Researcher: The target is a bacterial DUF2442 domain-containing protein: MSTLRIEQSEARAQHVKVTADTLTVDLTDGRTISVPLAWFPRLLHGSVSERSNWRFIARGEGIHWTNLDEDISVEGLLHGQQSRESHASLERWLKNRQRKKSSHDKTPNRGLQPTLCTQKTRARRG

The starting design is an 84-residue minibinder: SLKELLKNGDYYKKVEKENYSIELIKDEDLLYLKIYIRGYGKVLARYRDGKFVVRPAFEGGIEPDEEVRKIIKEAIEEAERILQ

Structure prediction before any mutation:
């Protein structure tokens, strides 16, 4: 909690790369931060297109993903902070996301993933 | 002015208090609140569904104690009053 806080240098995001498993952010002060994408479940659940749809906010102090409605701060990344979104909040977002996809997709059960749905939960029900 | 803030392009308002300051920032379709708290650091909140919400990913990494949480609440209330 000392005088080494980055806010005094105002390090800002200047480049963002999102892969299937990693979020990488280049900062204006020359540092690069890479963290697991799983730290941010909304990004993890996003499509490739949704993960790529970001922009800088607060003059680069934060990054916003439009369709996922996720915000990540540079200060938070520098302190190793993961998403603190509650399980309930994430579940609500996932449920609402599925409703919107069902409404947009005129087929009620389209199968949004090729082979990945719910196999693990089936084992627990058995 | 508050409806104008929500409709139009960029907007910026700063309010300074003794133990914190806020910056209310409109950037395209997003409205942010930056809270600087003396002795603690910077907190970002985003306007969503009619209120400012401190997103977990916006926190500065240091867990706020009760005094800081009270200041955050006061800062949010001030920003919401400006919007009314």
């Amino acid at each position: 909690m000392s005088t080494l806080r980055i806010e005094q240098s105002e390090a800002r995001a200047q480049h963002v790369k999102v892969t299937a498993d990693t979020l990488t952010v280049d900062l204006t002060d020359g540092r690069t931060i890479s963290v697991p994408l799983a730290w941010f479940p909304r990004l993890l659940h996003g499509s490739v297109s949704e993960r790529s749809n970001w922009r800088f906010i607060a003059r680069g102090e934060g990054i916003h993903w439009t369709n996922l409605d996720e915000d990540i701060s540079v200060e938070g990344l520098l302190h190793g902070q993961q998403s603190r979104e509650s399980h309930a909040s994430l579940e609500r977002w996932l449920k609402n996301r599925q409703r919107k996809k069902s409404s947009h997709d005129k087929t009620p059960n389209r199968g949004l993933q090729p082979t990945l749905c719910t196999q693990k939960t089936r084992a627990r029900r058995g | 002015s508050l409806k104008e803030l929500l409709k139009n392009g960029d907007y910026y308002k700063k309010v300074e208090k003794e133990n914190y300051s806020i910056e209310l920032i409109k950037d395209e379709d997003l409205l942010y609140l930056k809270i600087y708290i003396r002795g603690y650091g910077k907190v970002l909140a985003r306007y969503r569904d009619g209120k400012f919400v401190v997103r977990p990913a916006f926190e500065g990494g240091i867990e706020p104690d009760e005094e800081v949480r009270k200041i955050i609440k006061e800062a949010i209330e001030e920003a919401e009053r400006i919007l009314q």

How does it sit?

Modeller: All structures and binding outcomes here are computed, not measured. Target residues are always called so; the rest are the binder's. The binder lays its strands against the target. Y32 and F58 rest on target I57, and A57 pairs its backbone with target S73. Salt bridges surround them: D27, E28 and D29 with target R55, K34 and K42 with target E61, R46 with target D69 and D71, and E59 and E63 with target R84.

Researcher: What do Y36N and G50K do?

Modeller: Predicted binding is about the same, so the start remains the running best. The pose shifts, but neither position 36 in strand 3 nor loop position 50 holds a steady target contact, before or after.

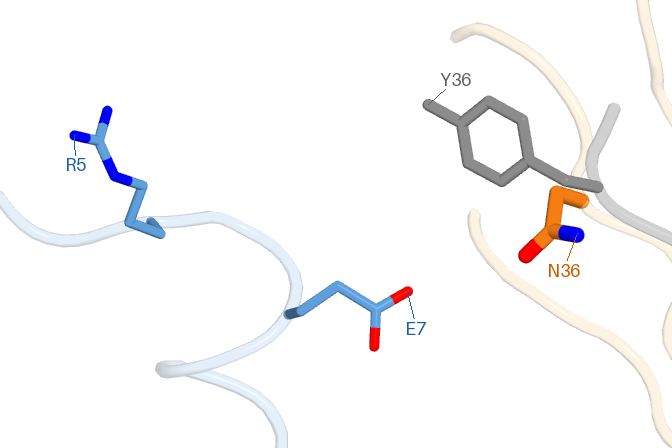
Y36N near target R5 and E7, with the old side chain gray, the new one orange and target residues blue. Each close-up shows one of several predicted models, with close polar atoms joined by dashes; the description keeps to bonds found in a majority of the models.

Researcher: And Y36R, R46Y and P56Y together?

Modeller: This design is predicted to bind more weakly, and its placement is uncertain. Tyrosine cannot make the salt bridges of R46 in strand 4, a possible cause. But P56, which lay against target R84, also changes, as does Y36.

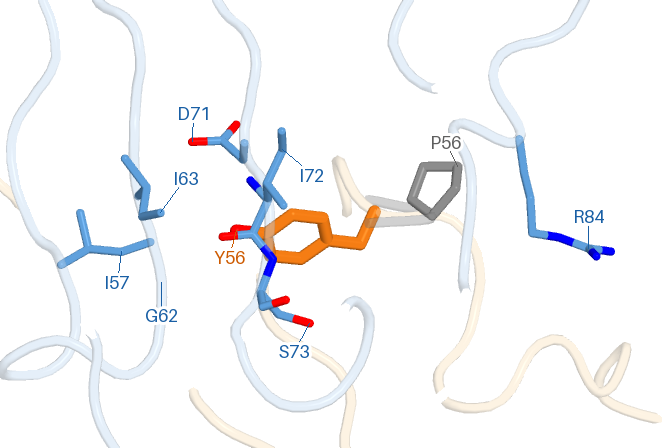
P56Y with target I57, D71, I72, S73 and R84.

Researcher: What about Y40R, in strand 4?

Modeller: It leaves predicted binding essentially unchanged. The backbone hydrogen bond to target R5 goes, while K42 settles against target E75, so that bond seems dispensable.

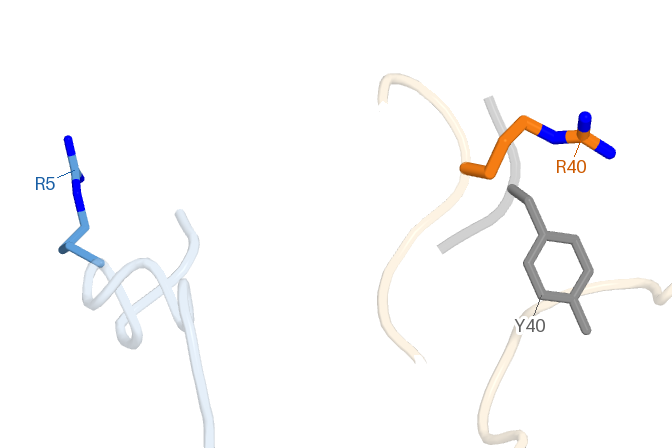
Y40R beside target R5.

Researcher: How do D27A and R46N fare?

Modeller: The pair is predicted to bind more weakly, with no reliable pose. Both edits remove a charge that had a partner: D27 met target R55, and R46 met target D69 and D71. Either loss could matter.

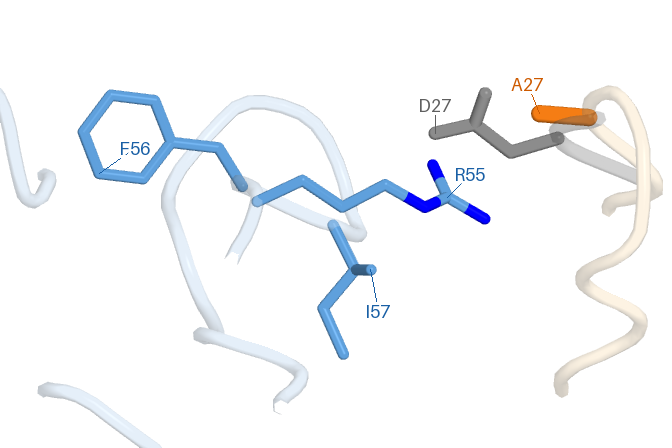
D27A laid onto the earlier pose, near target R55, F56 and I57.

Researcher: What happens with P56K, A57L and E59Q?

Modeller: The design is predicted to bind about as tightly as the start, in a shifted pose. K56 takes over contact with target I72 and S73, while L57 gives up its backbone pairing and moves against target R84. Q59 trades the salt bridge to target R84 for a hydrogen bond to target E75. The exchanges may simply balance.

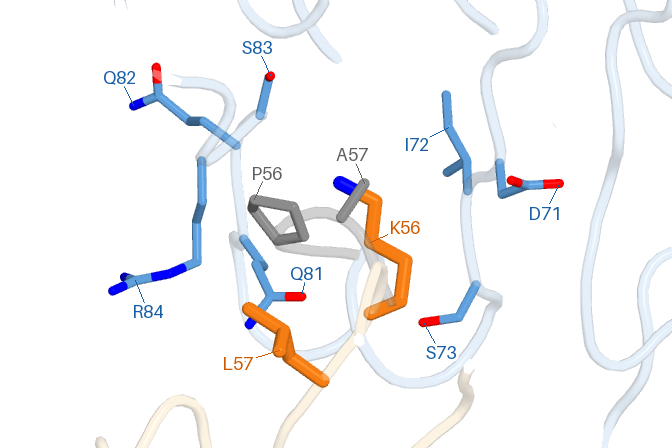
P56K and A57L near target I72, S73 and R84, with the old binder laid onto the new pose.

Researcher: And A57Y alone?

Modeller: No real change in binding is predicted. This strand 5 position leaves target I72 and S73 for target R84, and binder R55 loses its salt bridge to target D71. The larger side chain appears to relocate contact without improving it.

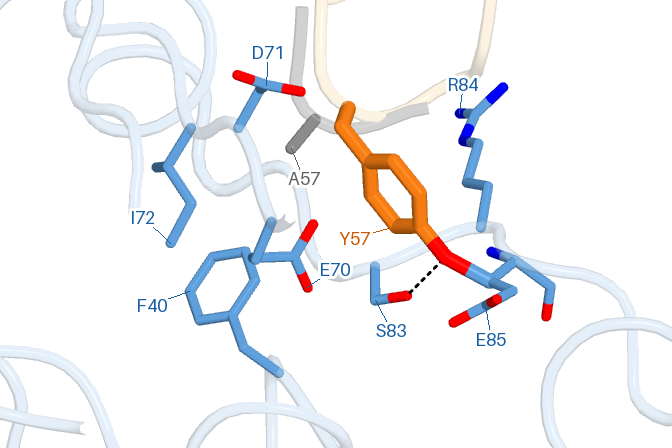
A57Y with target D71, I72 and R84.

Researcher: What do R55F and E59A give?

Modeller: They give a design predicted to bind more tightly, which becomes the running best. Binder R55, in strand 5, formed salt bridges with target E70 and D71 but sat near the like charge of target R42. In a shifted pose, F55 lies against target I57, D71, I72 and S73, and its ring plausibly suits those nonpolar isoleucines. A59 loses the bridge to target R84 and only grazes target E75. L30 also gains contact with target I57, L44 with target E61, and the G60 backbone with target E75. This design alone cannot separate the edits.

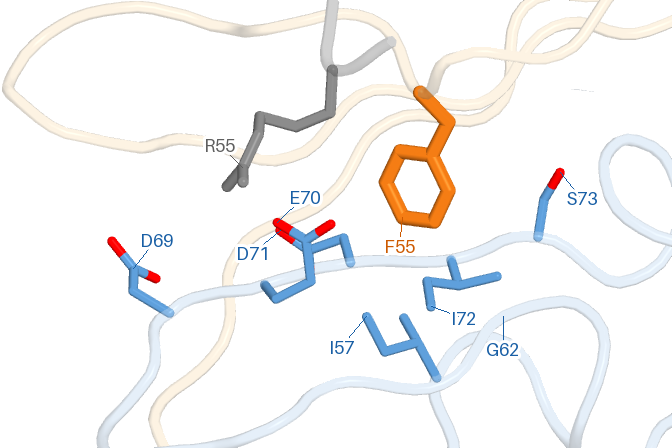
R55F among target I57, D71, I72 and S73.

Researcher: From there, what about K34R, G60N and G61T?

Modeller: Much weaker binding is predicted, and no dependable pose emerges. K34 paired with target E61, the G60 backbone bonded to target E75, and G61 brushed target E75 and H79. Arginine keeps the charge but changes its shape, and the loop may need conformations that glycine allows. The cause stays unresolved.

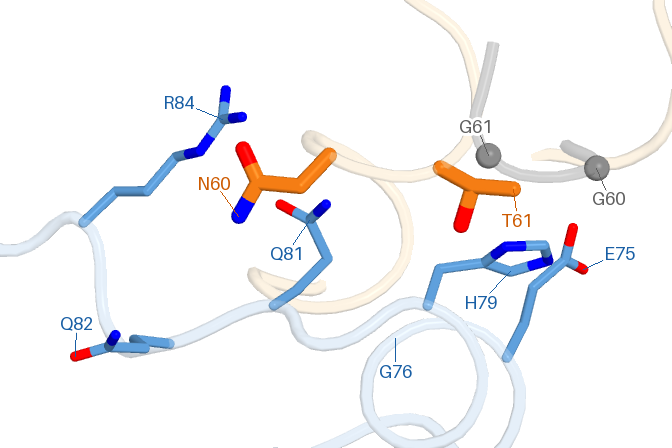
G60N and G61T laid onto the earlier pose, near target E75, G76 and H79.

Researcher: How does F58N do?

Modeller: It is predicted to bind more weakly. The strand 5 ring rested on target Q81 and R84, whereas N58 offers a backbone hydrogen bond to target Q81. A57 gains a backbone bond to target S73, but L30 leaves target I57. In this setting, the lost packing may outweigh the new bonds.

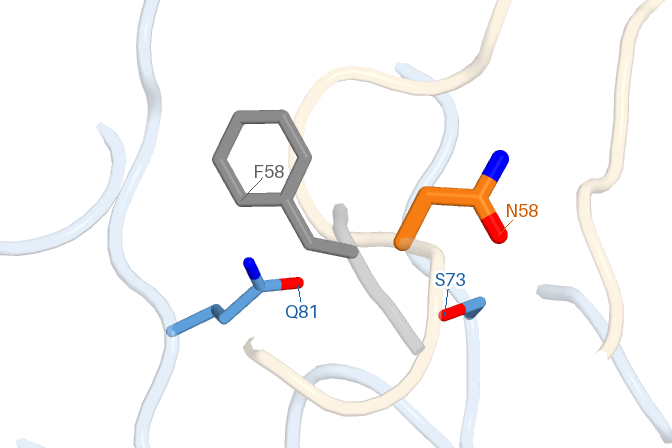
F58N near target S73 and Q81, with the old binder laid onto the new pose.

Researcher: And A57L by itself?

Modeller: This too is predicted to bind more weakly. Alanine only skimmed target S73, G76 and Q81. Leucine presses against target E75, the pose shifts, and L30 again loses target I57. The extra bulk may unsettle this arrangement.

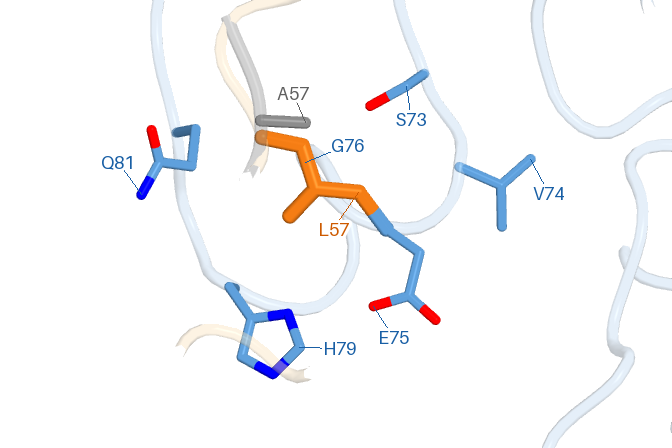
A57L with target S73, E75, G76 and Q81.

Researcher: What comes of K42F with R46Y?

Modeller: The design is predicted to bind far more weakly and cannot be placed with confidence. These strand 4 residues both formed salt bridges, K42 with target E10 and E61, and R46 with target D69 and D71. Uncharged rings probably suit that acidic surface poorly, though each edit's share is unknown.

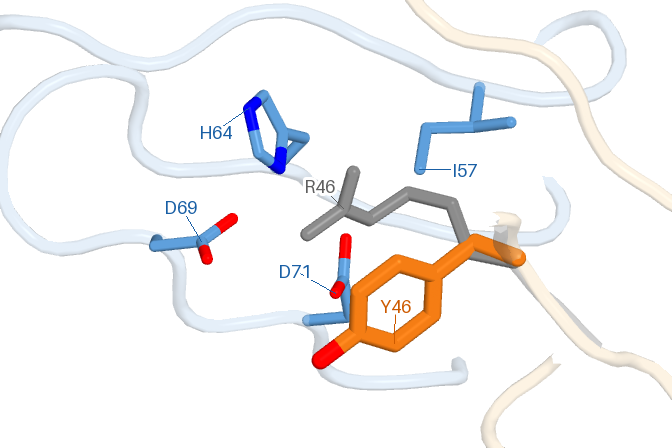
R46Y laid onto the earlier pose, near target I57, H64, D69 and D71.

Researcher: What about P56G, in strand 5?

Modeller: With glycine, the design is predicted to bind more tightly, so P56G joins R55F and E59A in the running best. Proline lightly touched several residues, including target S73, Q81 and R84. Glycine just brushes target S73 and Q81, and Y32 loses target I57. These contacts don't explain the gain; a freer backbone beside F55 is one possibility.

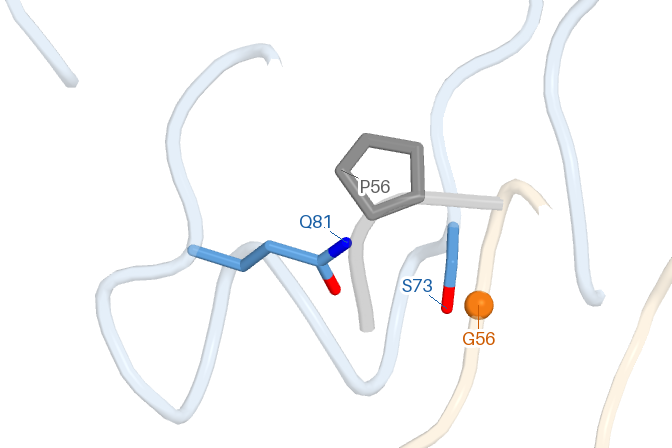
P56G near target S73 and Q81, with the old binder laid onto the new pose.

Researcher: What does F55R do?

Modeller: Restoring arginine gives a design predicted to bind far more weakly. It hydrogen-bonds to the backbone of target D69 and still meets target D71, but abandons target I57, I72 and S73 and sits near target R42 again. Elsewhere, contacts are both gained and lost. This isolated edit supports a central role for the ring, probably through nonpolar packing and avoiding repulsion.

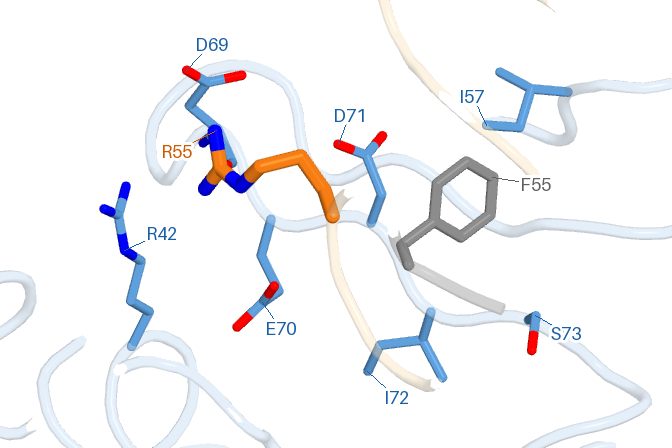
F55R with target R42, I57, D69, D71 and I72.

Researcher: And the loop edits R38P and A59P?

Modeller: Predicted binding is much weaker. Position 38 still has no steady contact and position 59 still grazes target E75, so local contacts offer no explanation. The pose shifts, with R46 leaving target H64 and F58 leaving target Q81, although R48 gains salt bridges. Either proline may constrain its loop unfavorably.

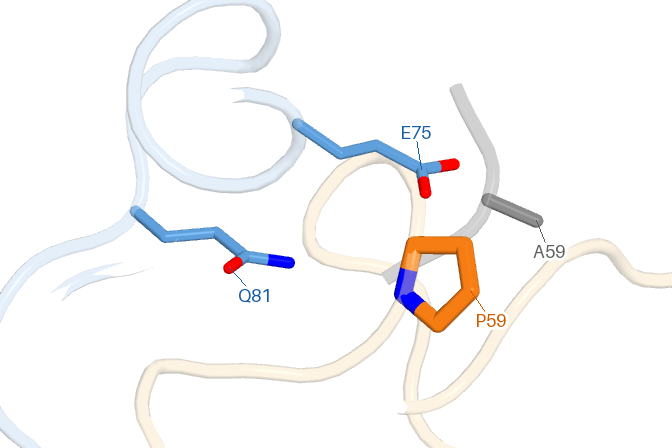
A59P near target E75 and Q81, with the old binder laid onto the new pose.

Researcher: How about K34M, K42M and A57E?

Modeller: Binding is predicted to stay about level, so these edits are not kept. Both lysines lose their bridges to target E61, but M42 lies against that residue and M34 against target A58 and R59. E57 pairs with target R84 and E23 with target R59, while E28, D29 and L30 let go of target R55. New contacts seem to offset the old.

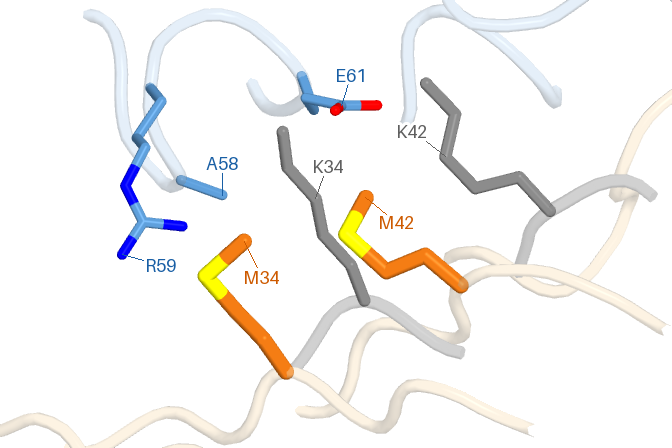
K34M and K42M with target A58, R59 and E61.

Researcher: What do E18K, R48S and F58N do?

Modeller: Together they are predicted to bind more tightly, making this the running best. Loop position 18 has no steady contact either way. S48, in strand 4, hydrogen-bonds to target D69 and removes a positive charge near target R42, which may ease repulsion. N58 keeps contact with target E75 but loses target H79, Q81 and R84. As the pose shifts, Y32 and R46 gain target I57 and R46 hydrogen-bonds to target H64, while some contacts go, including that of F55 with target I72. No single edit can take the credit, and F58N alone was unfavorable in an earlier setting.

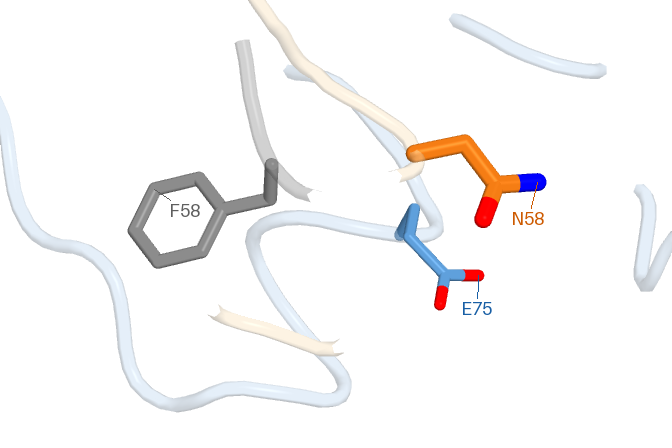
F58N beside target E75, with the old binder laid onto the new pose.

Researcher: Which design is best overall?

Modeller: That one, which is predicted to bind far more tightly than the start, with a confidently modelled interface. It carries E18K, R48S, R55F, P56G, F58N and E59A: SLKELLKNGDYYKKVEKKNYSIELIKDEDLLYLKIYIRGYGKVLARYSDGKFVVFGANAGGIEPDEEVRKIIKEAIEEAERILQ

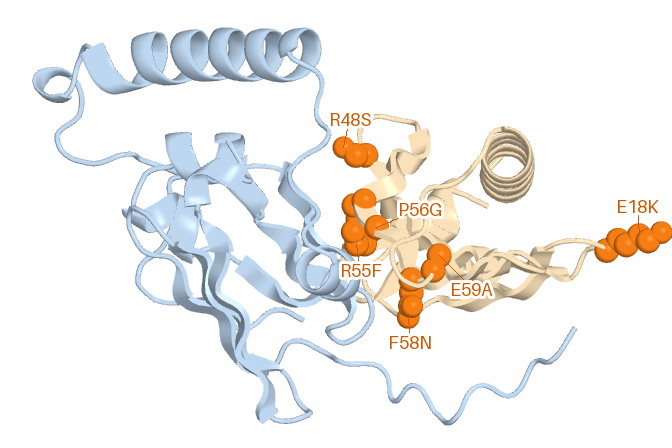
The final complex, with the target pale blue, the binder pale orange and side chains that differ from the start as orange spheres.

Researcher: What does this target want from a binder?

Modeller: The predictions favor a nonpolar center around target I57, supplied by L30, Y32 and, with the clearest evidence, F55. Around it they favor complementary charges: R46 at target D69 and D71, E28 and D29 at target R55, K34 and K42 at target E61, and E63 at target R84. The bridges to target R55 and E61 appear exchangeable for other contacts. Glycine is favored over proline at 56, and a small polar side chain fits at 48.

They argue against arginine at 55, near target R42, and against leucine at 57 once F55 is present. Replacing R46, replacing the glycines at 60 and 61, or adding prolines at 38 and 59 also looks risky, though that evidence comes only from combined edits.